# Fitting a minibinder to a mixed acidic and nonpolar surface

A binder at this site on PTS fructose transporter subunit IIB faces two kinds of chemistry side by side. One target helix exposes a methionine and a tyrosine next to a run of acidic residues, so the binder must cover nonpolar surface without leaving nearby carboxylates stripped of water and unpaired.

Target sequence: MKKIVAICACPMGIAHTYMAADAIEEAANELGYQVKVETQGASGIEDKLSPKDIKEADLIMIASAVKISQSNRLEGYEDKIVKVELKQAINNSLNIIKEHI

Starting binder, 92 residues: GPSHESYKKDPALALKLAEEIAKAYENGVKDLKKFKNLFVRFFRAIGPYRTARFFKNLPLENVVAAAEEMFDAYPDLSPKEVLRLIVEMMIQ

Here is the predicted structure of the unmutated complex.
């Protein structure tokens, strides 16, 4: 089974961070993939990706308006990273996942 | 697979709530608790559970600012148009 992980971030803690996370999860579930989505918003980091989560991922989606916190966790996994804008994740996650996995 | 725990999305309810949110926002929010609850109900009706939880846990003094930030991300759309777009994206 394929696994998708994502990090959605905005420093203002706006609703778009959580909308993007929800959209990515819905798209992954529709495709039958495992999924874990970390959010970095006003409440801090939630559902934080572990080193195991990152290592096992077939796709790492970064949907962020800002530089994400603790980005050194992703060093060595650049081949799996797809960076998208929050609006793209909200509007087009299904197609983005299909194109990259 | 599809979400088997999605219950039943209710786009008609969501569109009705979208109109209530837009009207309240455009007329100046007078009841912060009611306004916040409209957003919680709106997102629950169409599935984005993290977003619904974000609004549910949002302090009342921040709810108008959160709505403003959401609408300002789509500066060419009215609040009603933004909310209707969200329904369309989540119901596909």

All structures and effects on binding described here are a prediction model's presumably sensible estimates, and none has been measured. Each mutant is made from, and compared with, the working design, meaning the best variant so far. Residues belong to the binder unless labelled as the target's.

## 1. T51A

T51, in binder helix 4, rests against target M19 and hydrogen-bonds to its backbone and to target D22. Alanine is predicted to impair binding, so the starting design stays. The mutant cannot be placed reliably on the target, which leaves the loss of threonine's hydroxyl as only a plausible explanation.

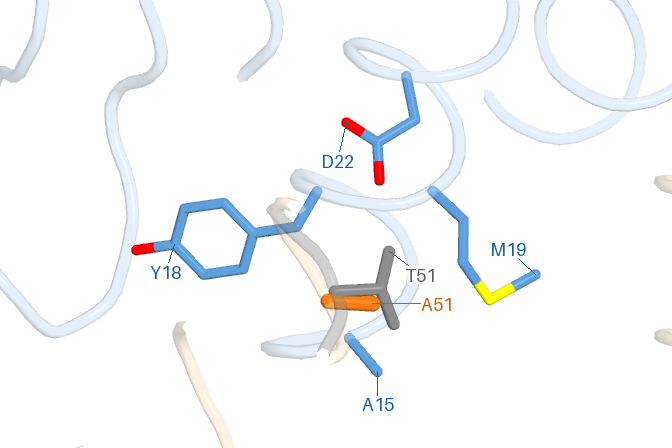
T51A near target A15, Y18, M19 and D22, with the old side chain in gray, the new one in orange and target residues in blue. In every panel, a dashed line is a polar contact in that particular model; only those that persist from model to model count as bonds in the text.

## 2. A73L

A73, in helix 5, touches target H16 and makes a backbone hydrogen bond with target K87. The predicted effect is positive, and A73L enters the working design. Leucine keeps both interactions and adds packing against target K87 and I90, probably covering surface that alanine is too short to reach. Elsewhere, R50 gains a hydrogen bond to the backbone of target V37.

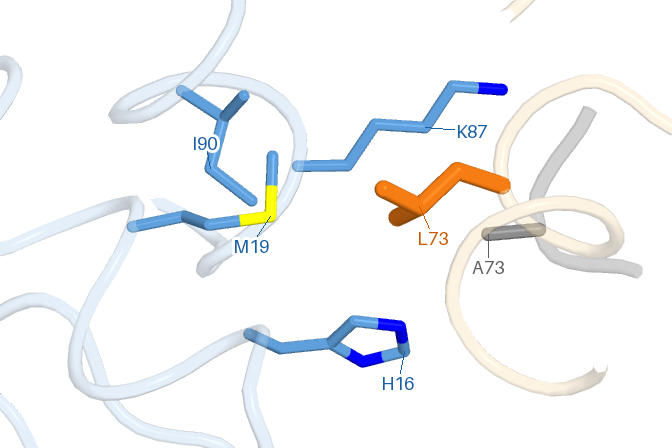
A73L near target H16, M19, K87 and I90, with the old binder laid onto the new pose.

## 3. P48M

P48 sits in the loop before helix 4, against target D22. The modelled interface improves greatly, and P48M is carried forward. Methionine touches target M19 as well as D22, suggesting that its long, flexible side chain extends the nonpolar contact. The gain comes even though F43 leaves target M19, M90 leaves target A23, and R50 loses its bond to target V37.

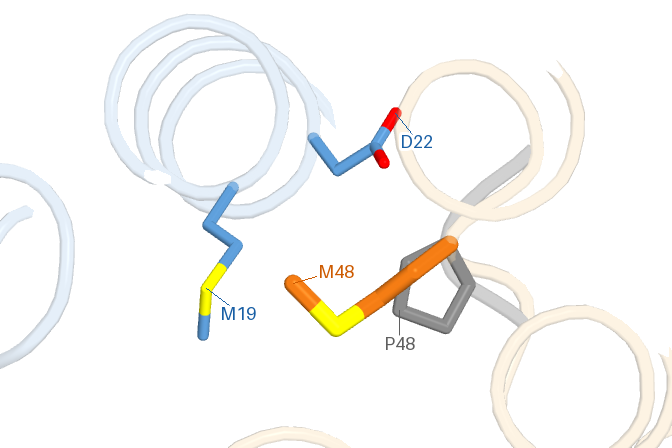
P48M beside target M19 and D22.

## 4. F54L+L73H

F54, in helix 4, covers target I14, A15 and Y18, while L73 now contacts target H16, M19, K87 and I90. The pair underperforms badly in silico and is dropped. L54 keeps the same neighbours with a smaller side chain, but H73 touches only target K87 and loses its backbone hydrogen bond. Poorer packing by the more polar histidine is a likely contributor, although the two substitutions cannot be separated.

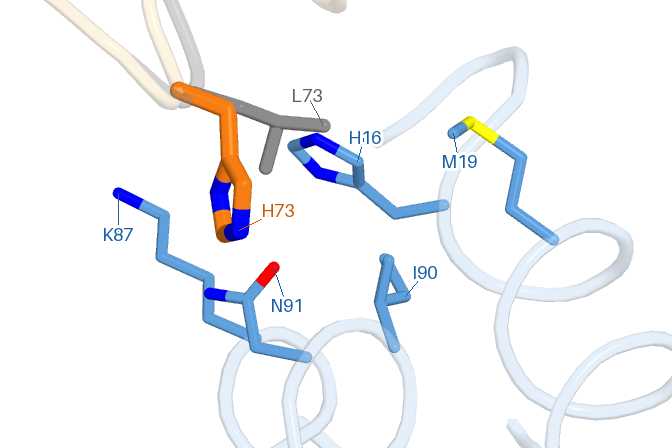
L73H among target H16, M19, K87, I90 and N91.

## 5. R50E

R50, in helix 4, lies along target Y18, A21 and D22 and forms salt bridges with target D22, E25 and D47. Glutamate is expected to hurt binding severely, so arginine stays. All three salt bridges vanish, and the new carboxylate sits close to target D47. Exchanging attraction for repulsion probably explains much of the decline, though M89 also loses contact with target I90 and N91.

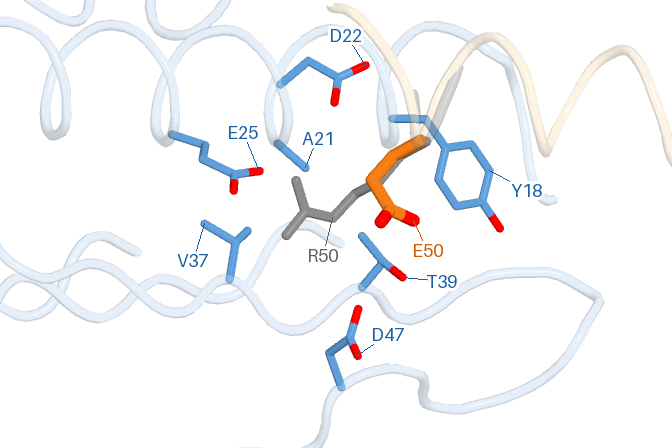
R50E with target Y18, A21, D22, E25 and D47.

## 6. R50V+L73F

This mutant replaces both the arginine facing the target's acidic cluster and the leucine next to target H16, M19, K87 and I90. The predicted effect is strongly negative, and neither substitution is kept. V50 still touches target Y18 and D22 but cannot form salt bridges, while F73 retains most of leucine's partners. The missing charge is the likelier cause, even with R53 now pairing with target D47, but phenylalanine may contribute.

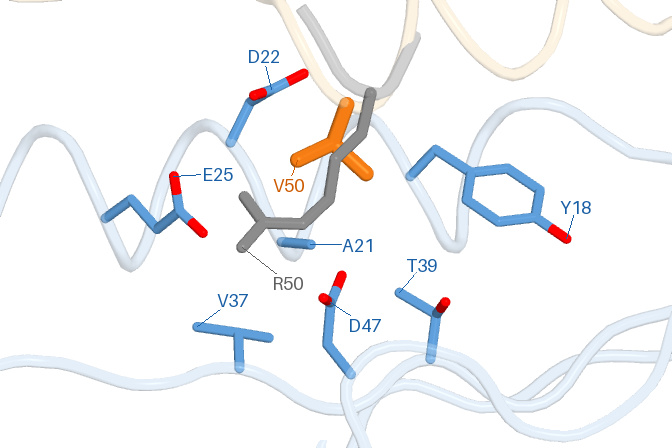
R50V with target Y18, A21, D22, E25 and D47.

## 7. M70V+Y74K

M70, in helix 5, touches target M19. Y74, in the following loop, rests against target N91 and hydrogen-bonds to it. Together the substitutions are predicted to improve binding, and both join the working design.

V70 still meets target M19, whereas K74 only grazes target N91. Nearby, E69 gains a hydrogen bond to the backbone of target A15, and D72 gains a salt bridge and a backbone hydrogen bond with target K87. L73 gives up its own bond to that lysine and its packing on target H16 and M19. The benefit may come from helix 5 settling differently, and neither substitution can take the credit alone.

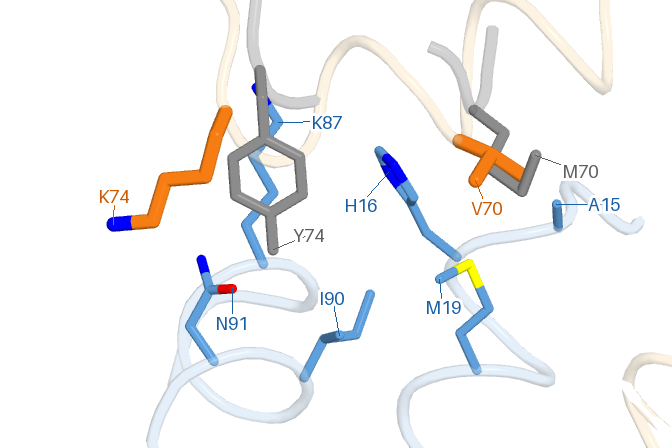
M70V+Y74K near target A15, H16, M19, K87, I90 and N91.

## 8. R50F+I86K

R50 pairs with three target carboxylates, and I86, in helix 6, presses against target M19. The modelled interface deteriorates sharply, leaving the working design unchanged. F50 preserves arginine's packing partners without its salt bridges, and K86 finds no lasting partner. The binder shifts, with T51 and V70 also losing their packing on target M19. Both removing a paired charge and putting a charge in nonpolar surroundings could be costly.

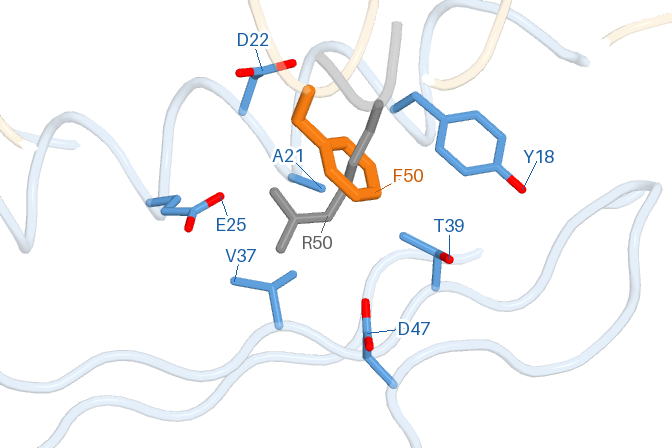
R50F with target Y18, A21, D22, E25 and D47.

## 9. M48E

M48 spans target M19 and D22 from its loop. Glutamate is predicted to impair binding greatly and is not adopted. It no longer touches target M19, and it brings a negative charge close to target D22. Lost packing and repulsion probably act together, and a renewed contact between F43 and target M19 does not make up for them.

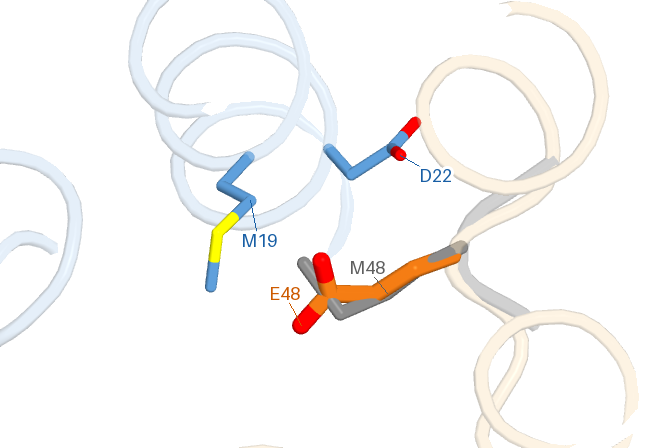
M48E beside target M19 and D22.

## 10. R50V

Here the arginine that bridges target D22, E25 and D47 is the only residue changed. The mutant underperforms by a wide margin in silico, so R50 remains. Valine makes no consistent contact with the target, and the binder moves, separating F54 from target I14 and both L73 and M89 from target N91. R50V is thus damaging by itself in this background, which suggests that the salt bridges help hold the whole binder in position.

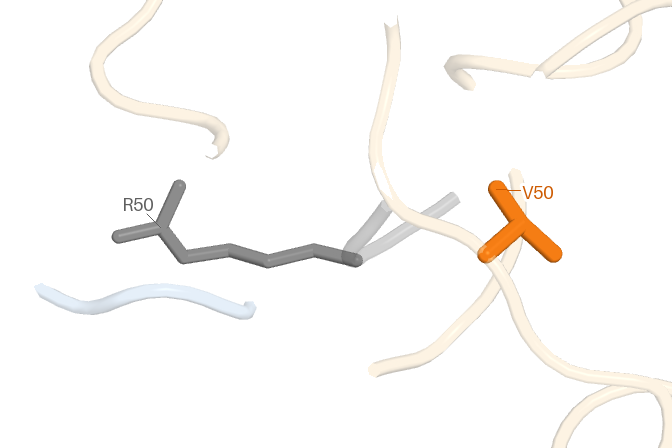
R50V with the old binder laid onto the new pose and no target residue close enough to draw.

## 11. M48Q+Q92V

M48 lies against target M19 and D22, while the C-terminal Q92 only brushes target E30. The combination is expected to hurt considerably and is set aside. Q48 keeps only target D22, and V92 has no stable contact. Because Q92 contributes so little contact, position 48 is the likelier source of the loss. If so, even an uncharged polar side chain of similar length is a poor stand-in for methionine.

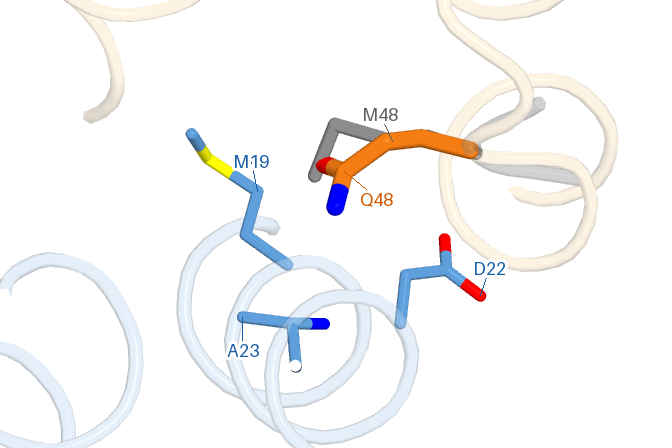
M48Q beside target M19, D22 and A23.

## 12. E69V

E69, in helix 5, contacts target I14, A15 and H16 and hydrogen-bonds to the backbone of the latter two. Predicted binding is essentially unchanged, and the working design keeps E69. Valine loses those side-chain bonds but still packs against target I14 and H16, and its backbone bond to target H16 survives. Glutamate's hydrogen bonds may do little more than repay the cost of taking its charge out of water.

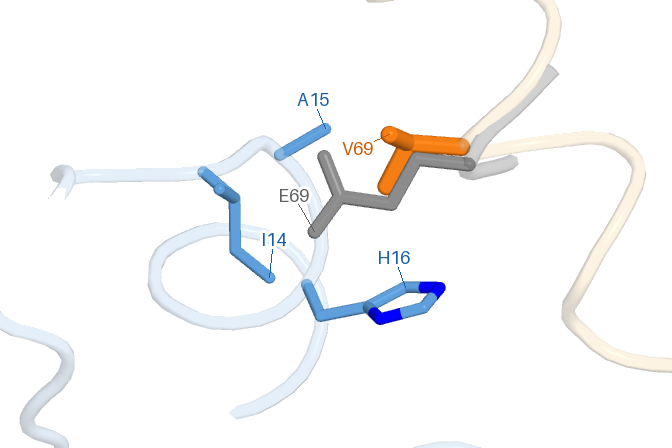
E69V next to target I14, A15 and H16.

## 13. T51M+F54Y

T51 hydrogen-bonds to target D22 and to the backbone of target Y18 and M19. F54 covers target G13, I14, A15 and Y18. The predicted effect is large and negative, so both original residues stay. M51 packs against target A15, Y18 and M19 but lacks the hydroxyl's bonds, and Y54 loses target G13. A need for threonine's hydroxyl would fit T51A too, although tyrosine's share of this result is unknown.

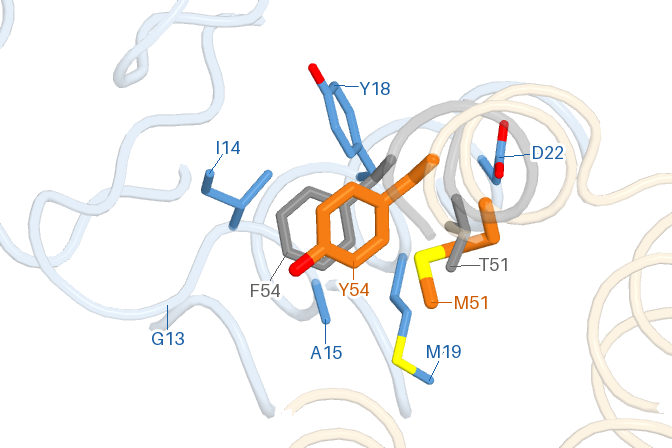
T51M+F54Y against target G13, I14, A15, Y18, M19 and D22.

## 14. M48V

A short, branched side chain replaces the methionine that touches target M19 and D22. The modelled interface deteriorates markedly, and M48 is retained. Valine contacts only target D22, while L73 and M89 lose some packing around target K87, I90 and N91. Nonpolar character alone seems insufficient at position 48 if the side chain cannot reach target M19.

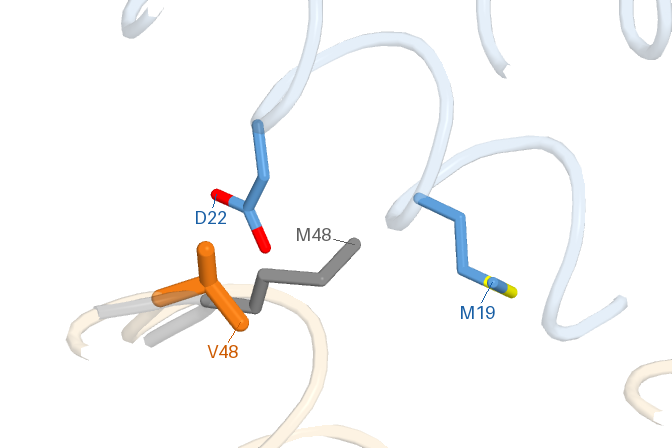
M48V beside target M19 and D22.

## 15. V70L

V70 is one of several binder side chains surrounding target M19. Leucine is expected to hurt binding, so valine stays. L70 still touches that methionine, but E69 loses its bond to target A15, and L73 and M89 lose target N91. The bond to target A15 is also absent in the earlier design with M70, so a compact residue here may let helix 5 sit more favorably.

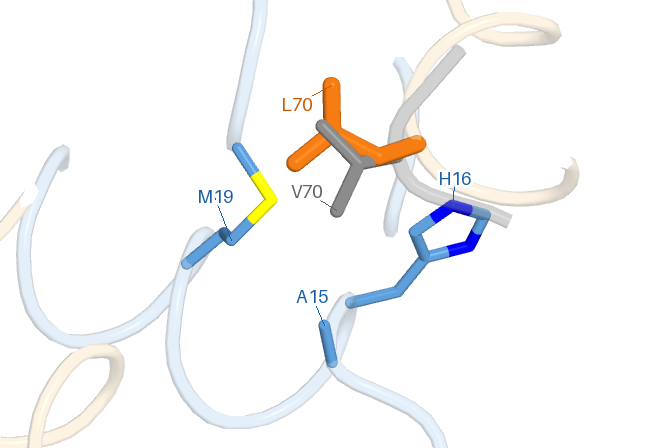
V70L near target A15, H16 and M19.

## 16. M48L

Leucine is close in size and hydrophobicity to the methionine lying across target M19 and D22. It is predicted to impair binding heavily and is not kept. L48 touches only target D22, and M89 loses target I90. Like every alternative to methionine tried here, leucine misses target M19, pointing to a need for a side chain that is long and unbranched as well as nonpolar.

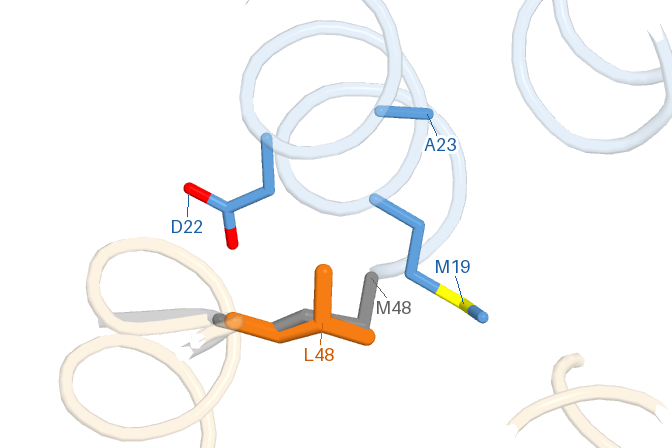
M48L beside target M19, D22 and A23.

## The resulting design and what the target wants

The best design overall carries P48M+M70V+A73L+Y74K. It far outperforms the starting binder in silico, and its interface is predicted with confidence.

Final sequence: GPSHESYKKDPALALKLAEEIAKAYENGVKDLKKFKNLFVRFFRAIGMYRTARFFKNLPLENVVAAAEEVFDLKPDLSPKEVLRLIVEMMIQ

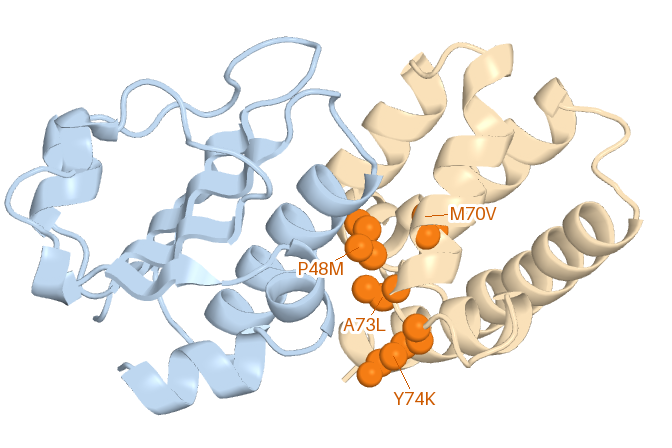
The whole final complex, with the target in pale blue, the binder in pale orange and the side chains that differ from the start as orange spheres.

The predictions favor a binder that pairs the target's acidic cluster while enclosing the methionine beside it. Helix 4 and the preceding loop carry much of this interface. Arginine at 50 meets target D22, E25 and D47, threonine at 51 supplies a small hydrogen-bonding side chain, and methionine at 48 reaches target M19. Phenylalanine at 54 and isoleucine at 86 add nonpolar cover, although neither is tested alone.

In helix 5, the models prefer leucine to alanine at 73, against target K87 and I90, and valine to leucine at 70. Lysine at 74 is supported only in combination with V70, and position 69 accepts either glutamate or valine. The predictions argue against acidic residues at 48 or 50, uncharged replacements for R50, loss of the hydroxyl at 51, and any side chain at 48 that fails to meet target M19.